Nanobody design against a phage integrase domain

The target is the N-terminal SAM-like domain of a phage integrase from Eubacteriales.

Target sequence: MYLEDLYSEFLEYMKSEKDASKLTIEAYKRDFNISLDFLAINKIEPNLSNMRTPIIRKYIYYMNSVKKYTSTTLCRRINSLRSFFKFVLSQEYIDKNPMNPITTP

Starting nanobody, numbered sequentially along the chain: QVQLQESGGGLVQAGGSLRLSCAASGISISGQTLAWYRQTPGKQRERIAIITRTGETDYVDSVKGRFTISRDDAKNTMYLQMNSLIPEDTAVYYCNLEYRAVGYPADFWGRGTQVTVSS

Modelled complex:
Amino acid sequence: MYLEDLYSEFLEYMKSEKDASKLTIEAYKRDFNISLDFLAINKIEPNLSNMRTPIIRKYIYYMNSVKKYTSTTLCRRINSLRSFFKFVLSQEYIDKNPMNPITTP
Amino acid sequence: QVQLQESGGGLVQAGGSLRLSCAASGISISGQTLAWYRQTPGKQRERIAIITRTGETDYVDSVKGRFTISRDDAKNTMYLQMNSLIPEDTAVYYCNLEYRAVGYPADFWGRGTQVTVSS
């Protein structure tokens, strides 16, 4: 499953079922684009099967140590990623949430 | 019909500079990730520079500080500025578009342009 397709579905879910604001949707789009940058730079195909806990830890390291985002920005982007995987799990696209072992700083 | 066309290759003396262009037609580069690859005879293509959809760049160590990738989405064109060229930079250079639209993931490649650096 291709991440761009899943994220499009996730954003429609956020708009319709969670009544998310336009600002929240735009923030989530920016967060997703940063994750795609990380995957492209590291030559990782942007499919769901590659989004395992070790890759997600490398992405968090990229945000923290390479991009050097503030704690607030880092936490918000980790939390939008949690929301995405919560949705993916709820749709039964995965059996286990790869975010479960990950703590928010 | 999608086409990527490289230009600006040629013969240059060591220490010289070249600017490569990759013009896209039949597809927009806006919002997509672009890269330059190069290939020497007998070796696999190597990605040497990338510019992401958000404008982040990365380079392999052998070209870092000498090469600069850039994009002009309004002209639908990507560039590679190559400075301080050395004979080891001799290769065919390819542009690559990682097209990631919803429902239509694809990779597009140019035909390549020869760069030859003489000592």

Every structure and outcome here comes from a model's prediction, not from an experiment.

1. We begin in the binder's CDR3, with glutamate 98 to tyrosine and arginine 100 to glycine. It seems that these substitutions, placed in the parent, our best design so far, are unfavorable to predicted binding. Glu98 only grazes target Ala40, and Tyr98 finds no steady partner. Arg100, however, has a salt bridge to target Glu45 that glycine cannot make. Binder Gly103 and Pro105 also lose hold of target Asp5 and Tyr2, so the loop may be missing an anchor.

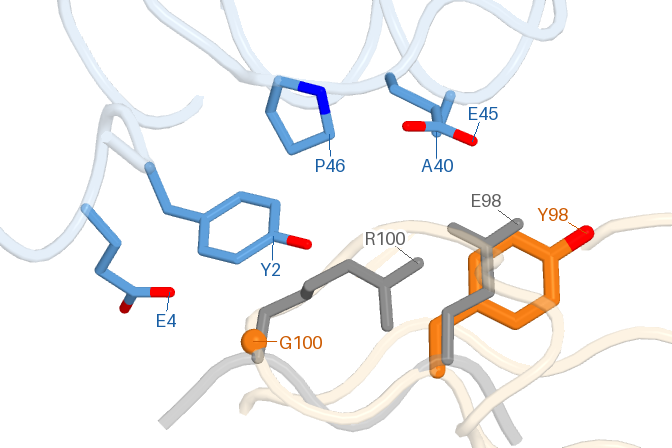
Arginine 100 to glycine and glutamate 98 to tyrosine near target Ala40 and Glu45, with old side chains gray, new ones orange and target residues blue. In every panel, a dashed line is a polar contact in that particular model; only those that persist from model to model count as bonds in the text.

2. Once we change threonine 33 to proline in CDR1 and alanine 101 to tyrosine in CDR3, the binder is expected to grip more tightly than the parent. Pro33 rests against target Ala40, which threonine only brushed, while Tyr101 has no steady contact in this model. Binder Arg53 gains a hydrogen bond to target Asn33, although contacts with target Leu36, Asp5 and Tyr2 drop away. We cannot divide the credit, and both substitutions go forward.

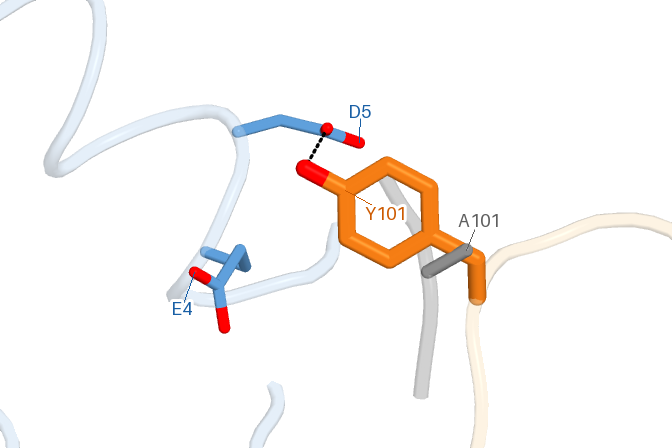
Alanine 101 to tyrosine near target Glu4 and Asp5, with the old binder laid onto the new pose.

3. The mutant with threonine 52 to glutamate in CDR2 and tyrosine 101 to asparagine is, as modelled, a far weaker binder. It has no reliable placement on the target. In the parent, Thr52 hydrogen-bonds to target Asp37 and lies against target Ile41. Glutamate would bring a negative charge up to that aspartate, a plausible cause, though Tyr101 is gone too.

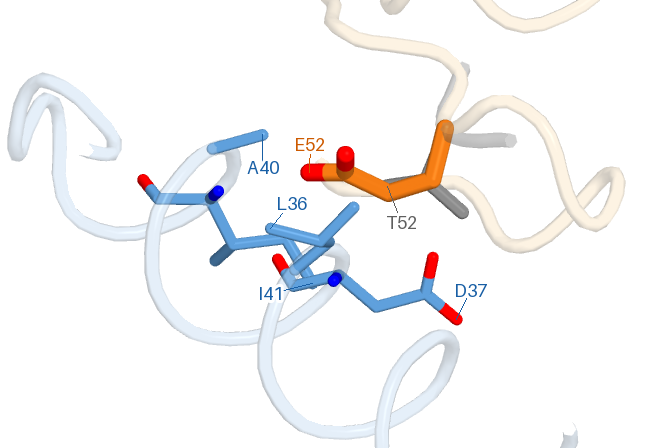
Threonine 52 to glutamate, laid onto the parent's pose, near target Asp37 and Ile41.

4. With proline 33 to valine and tyrosine 101 to serine, affinity in silico falls far below the parent's. Val33 still meets target Ala40, and Ser101 just reaches target Glu4. The contacts don't explain so large a drop; proline's rigidity or tyrosine's bulk may matter.

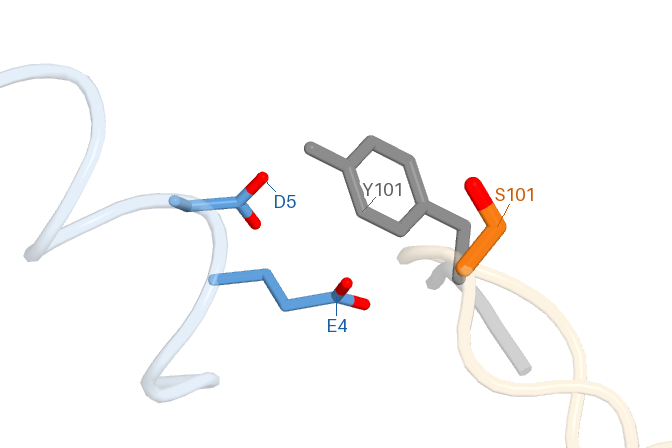
Tyrosine 101 to serine near target Glu4 and Asp5.

5. For glutamate 98 to glutamine alone, the prediction places the mutant above the parent. Neither side chain touches the target steadily, but binder Arg100 now settles against target Tyr2, Glu45 and Pro46. Perhaps removing a negative charge near an acidic surface lets CDR3 sit better. We keep Gln98.

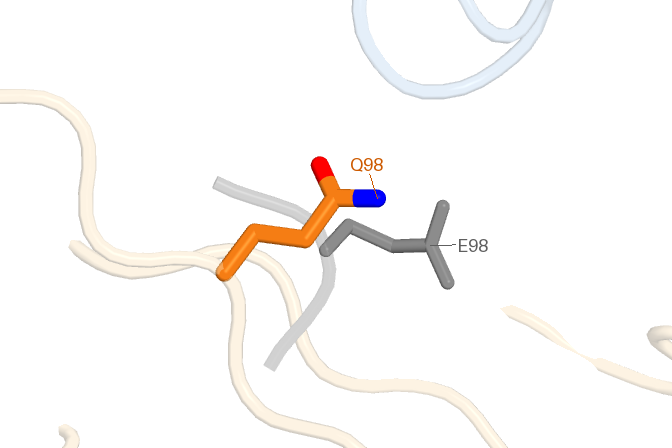
Glutamate 98 to glutamine, with no target residue close enough to draw.

6. It seems that arginine 53 to tyrosine in CDR2, together with tyrosine 101 to valine, is highly unfavorable to predicted binding. Tyr53 hydrogen-bonds to target Glu4, but gives up arginine's salt bridge there and its hold on target Asn33. Tyr101, which in this model of the parent also touches and hydrogen-bonds to Glu4, gives way to a valine with no steady contact. Other contacts shift both ways, but weakening two links to Glu4 is a likely cost.

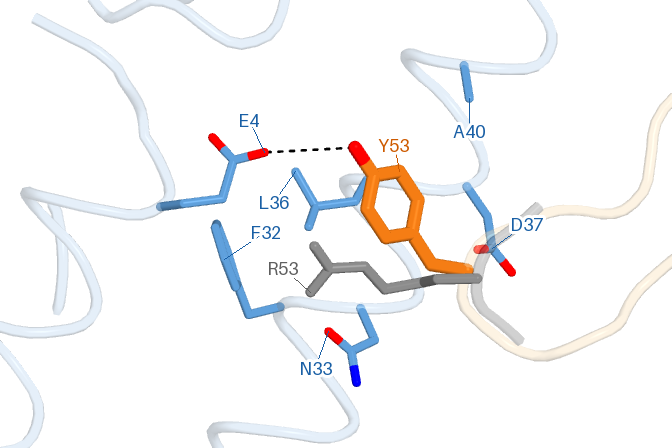
Arginine 53 to tyrosine near target Glu4, Asn33, Leu36 and Asp37.

7. Once we change glutamine 32 to asparagine in CDR1, the binder is expected to hold about as tightly as the parent. Neither amide engages the target, so shortening it plausibly costs little. The parent stays.

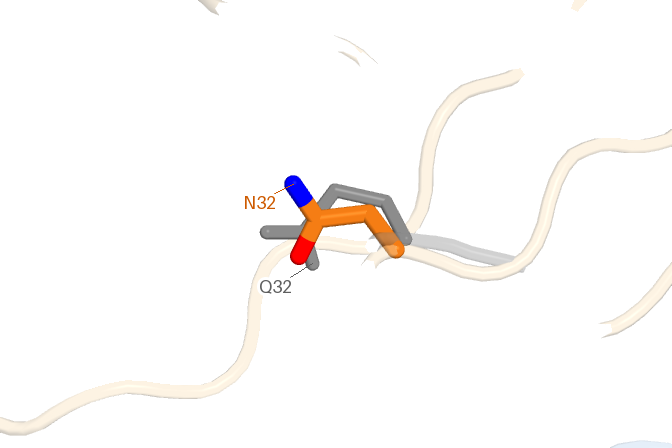
Glutamine 32 to asparagine, with no target residue within drawing range.

8. The mutant with serine 30 to isoleucine, also in CDR1, is modelled as a weaker binder. Neither residue has a steady target contact, so the interface offers no explanation. A branched, greasy side chain may simply suit this loop less well.

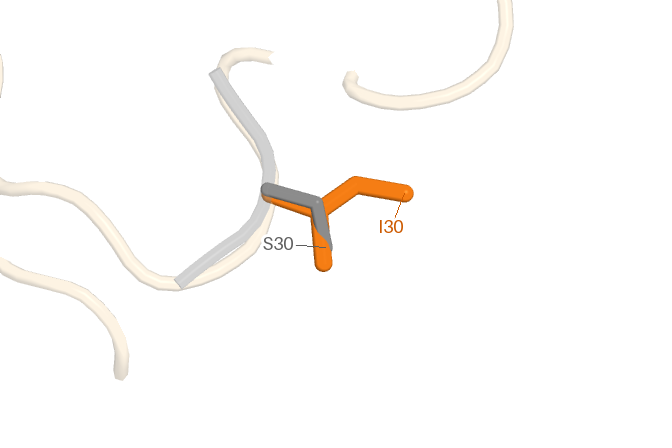
Serine 30 to isoleucine, with no target residue near enough to show.

9. Now we combine threonine 54 to alanine in CDR2 with arginine 100 to leucine and proline 105 to alanine in CDR3. In silico, affinity declines steeply, and no dependable pose emerges. These substitutions remove the groups that hydrogen-bond to target Asp37 and pair with target Glu45, and trim the residue lying on target Tyr2. This mutant alone cannot tell us which matters most.

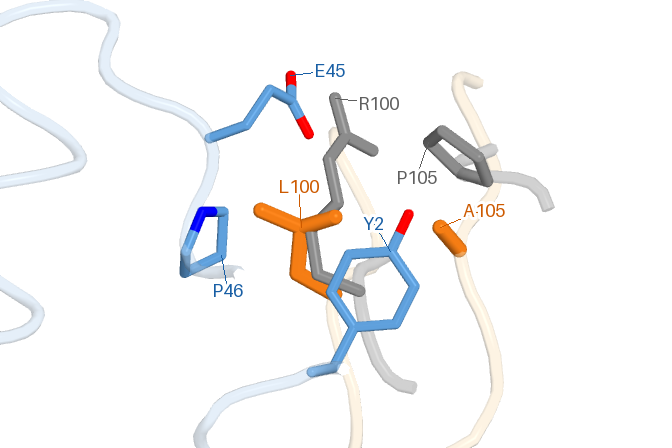
Arginine 100 to leucine and proline 105 to alanine, laid onto the parent's pose, near target Tyr2, Glu45 and Pro46.

10. For tyrosine 104 to glutamate and proline 105 to threonine, both in CDR3, the prediction puts the mutant far below the parent. Position 104 has no steady contact either way, and Thr105 still lies on target Tyr2. The losses appear in CDR2, where binder Arg53 and Thr54 let go of target Asn33. The added negative charge may be nudging the whole binder out of position.

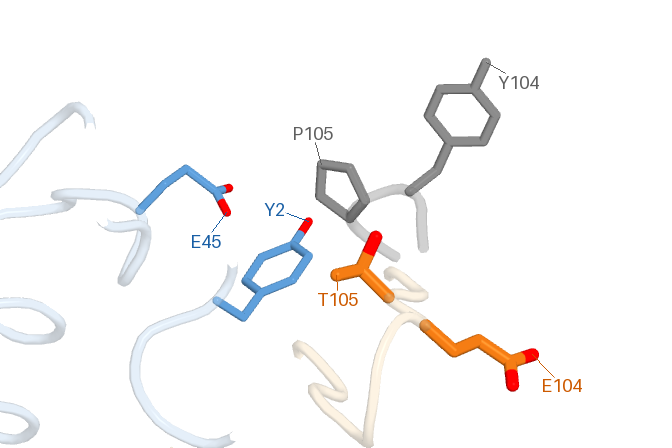
Proline 105 to threonine and tyrosine 104 to glutamate near target Tyr2 and Glu45.

11. It seems that proline 105 to alanine, on its own, is inconsequential for predicted binding. Alanine touches target Tyr2 as proline does, so the ring looks dispensable. The parent is unchanged.

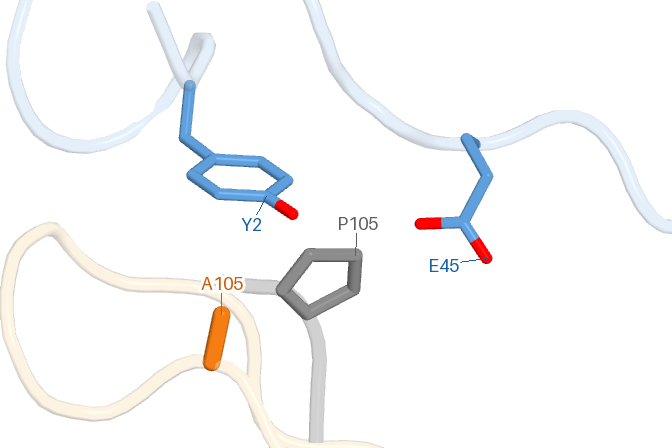
Proline 105 to alanine near target Tyr2 and Glu45.

12. Once we make arginine 100 to leucine and tyrosine 104 to glutamate, the binder is expected to grip more loosely than the parent. Leu100 keeps target Pro46 but loses target Tyr2 and the Glu45 salt bridge. Glu104 only skims Tyr2, and binder Val102 loses its backbone hydrogen bond to target Asp5. Since a pose survives Leu100 here, and Ala105 is tolerated, suspicion for mutant 9 turns toward position 54.

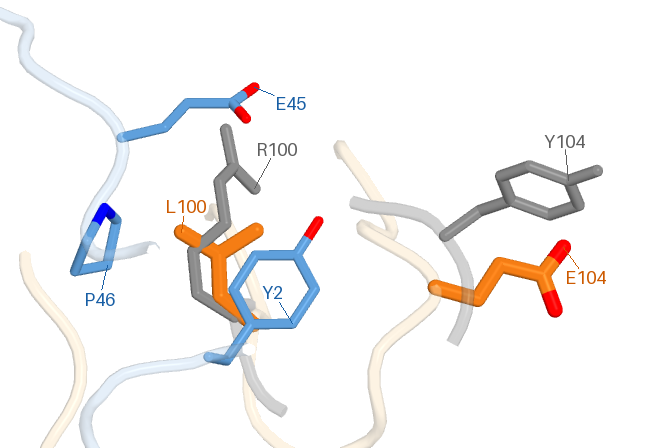
Arginine 100 to leucine and tyrosine 104 to glutamate near target Tyr2, Glu45 and Pro46.

13. The CDR3 mutant with valine 102 to threonine, tyrosine 104 to serine and proline 105 to alanine is modelled as a stronger binder. Threonine has valine's shape but carries a hydroxyl. It keeps the backbone hydrogen bond to target Asp5, and adds hydrogen bonds to that aspartate and to the backbone of target Tyr2. Ser104 has no steady contact, and Ala105 stays on Tyr2. Thr102 is the likeliest contributor, though it is not tested alone, and all three go forward.

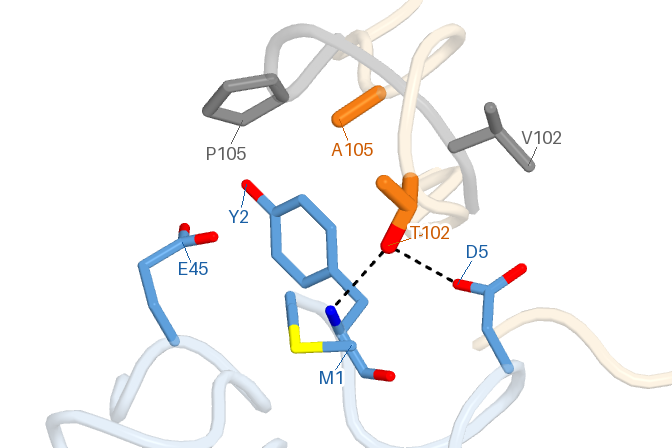
Valine 102 to threonine and proline 105 to alanine near target Tyr2, Asp5 and Glu45.

14. With arginine 100 to valine alone, affinity in silico declines relative to the parent. The short, neutral valine loses target Tyr2, Glu45 and Pro46, and binder Thr102 loses its hydrogen bonds as well. A new backbone hydrogen bond from binder Thr54 to target Asp37 does not compensate. We can infer that Arg100 both binds the target and steadies its own loop.

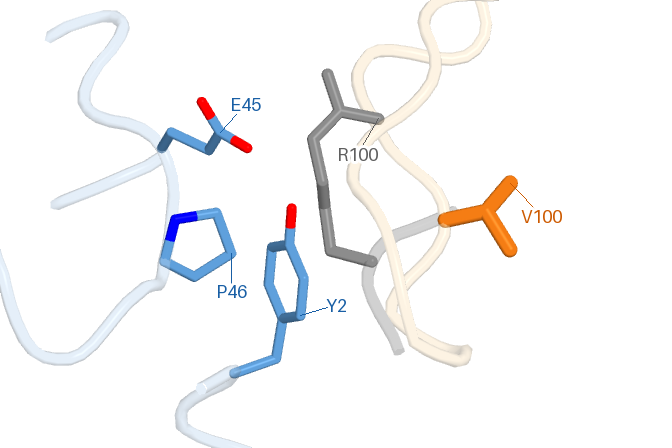
Arginine 100 to valine near target Tyr2, Glu45 and Pro46.

15. For threonine 54 to lysine, the prediction ranks the mutant far below the parent, without a trustworthy pose. You might expect lysine to suit target Asp37. But Thr54 fits against the helix at target Asn33 and Asp37 while hydrogen-bonding to the aspartate, and a long, flexible side chain probably cannot reproduce that fit.

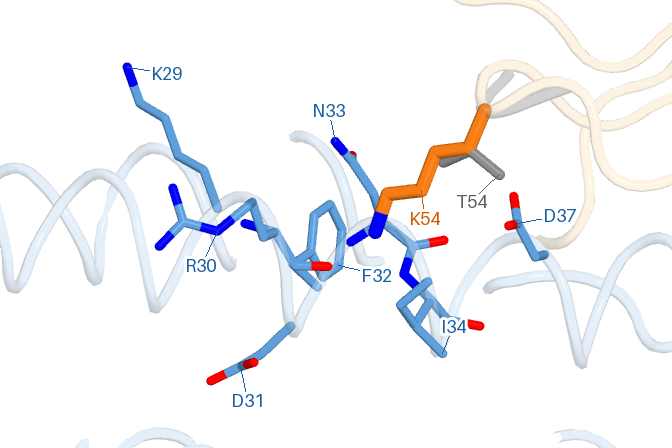
Threonine 54 to lysine, laid onto the parent's pose, near target Arg30, Asn33 and Asp37.

16. It seems that threonine 54 to valine with tyrosine 101 to phenylalanine is strongly unfavorable to predicted binding. Each substitution takes away a hydroxyl while roughly preserving shape. Phe101 still touches target Glu4 and also reaches target Asp5. Val54 keeps target Asn33 but loses Asp37 altogether. That points to the threonine hydroxyl, though tyrosine's may count too.

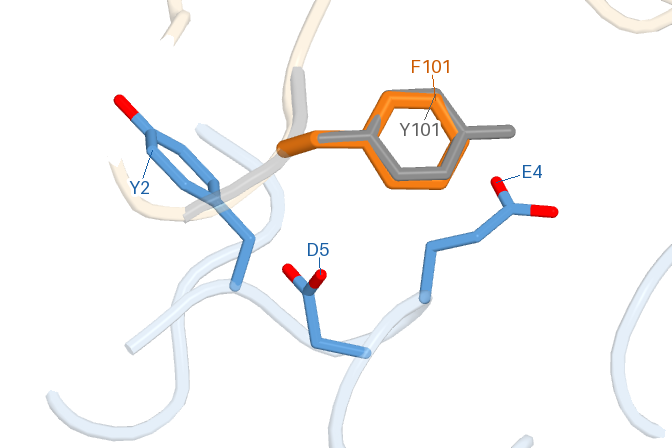
Tyrosine 101 to phenylalanine near target Tyr2, Glu4 and Asp5.

17. Once we change aspartate 58 to methionine in CDR2 and arginine 100 to methionine, the binder is expected to hold less tightly than the parent. Met58 lies on target Ile41, as aspartate did. Met100 reaches target Leu36 and Pro46 but forfeits Tyr2 and Glu45. Binder Thr102 loses some hydrogen bonding, while binder Arg53 and Thr54 gain backbone bonds to target Asp37. Length without charge appears insufficient at position 100.

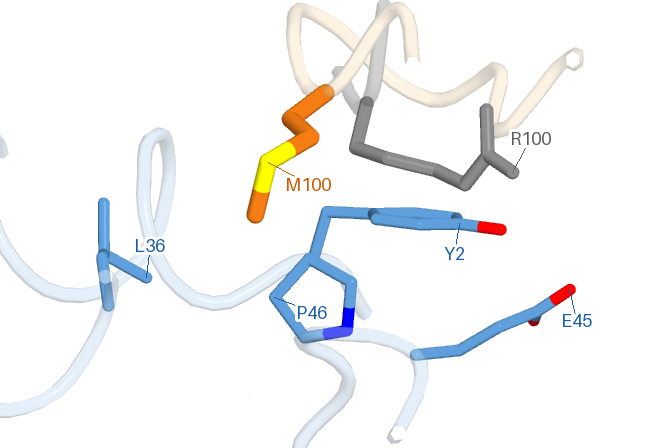
Arginine 100 to methionine near target Tyr2, Leu36, Glu45 and Pro46.

18. The mutant with isoleucine 50 to phenylalanine and glutamate 56 to proline in CDR2, plus arginine 100 to tyrosine, is modelled as a far weaker binder, with no settled placement. Phenylalanine may crowd target Ala40 and Ile41, where Ile50 fits, and neither proline nor tyrosine can keep the salt bridges to target Lys67 and Glu45. We cannot separate these effects.

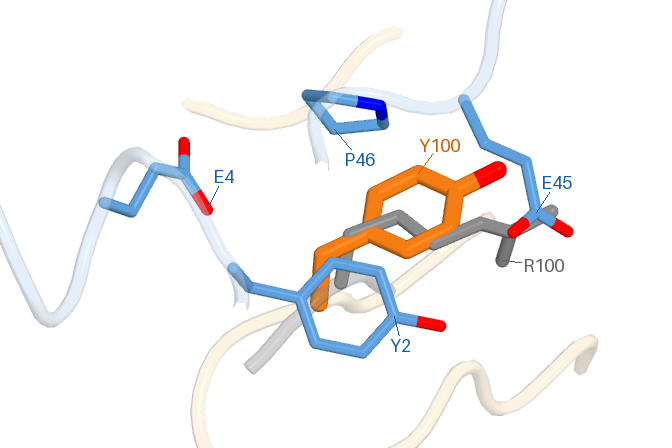
Arginine 100 to tyrosine, laid onto the parent's pose, near target Tyr2, Glu45 and Pro46.

The best design overall is mutant 13, carrying Pro33, Gln98, Tyr101, Thr102, Ser104 and Ala105. It is predicted to bind far better than the starting nanobody, with a confidently modelled interface.

Final sequence: QVQLQESGGGLVQAGGSLRLSCAASGISISGQPLAWYRQTPGKQRERIAIITRTGETDYVDSVKGRFTISRDDAKNTMYLQMNSLIPEDTAVYYCNLQYRYTGSAADFWGRGTQVTVSS

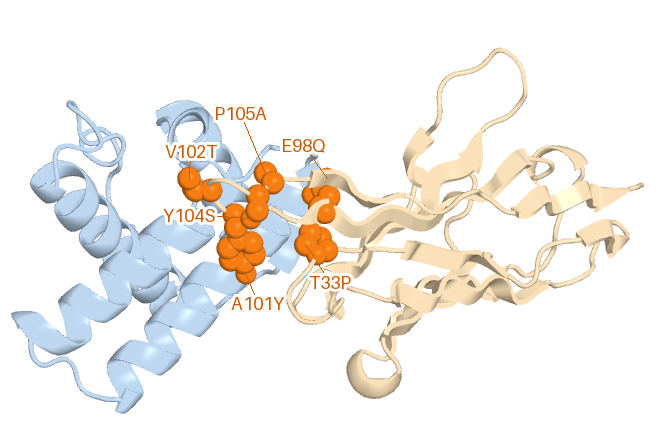
The whole final complex, with the target pale blue, the binder pale orange and side chains that differ from the start as orange spheres.

So what does this target want? The predictions favor small hydroxyl side chains facing its aspartates: binder Thr52 and Thr54 at target Asp37, and Thr102 at target Asp5. They favor arginines facing its glutamates: Arg53 at Glu4, and Arg100 at Glu45, where it also lies along Tyr2 and Pro46. Binder Pro33 and Ile50 supply compact nonpolar cover at the target's Ala40 and Ile41 patch, Tyr101 sits beside target Glu4, and alanine suffices at 105. Binder Glu56 pairs with target Lys67, and framework Arg47 hydrogen-bonds to the backbone of target Ala40 and Ile41, though neither is tested alone.

The clearest things to avoid, by these predictions, are replacing Thr54 or Arg100. Mutants that replace Tyr101 or add glutamate at 52 or 104 also fare poorly, though always alongside other substitutions. And positions without steady contacts still count: the predictions favor neutral glutamine over glutamate at 98, and serine over isoleucine at 30.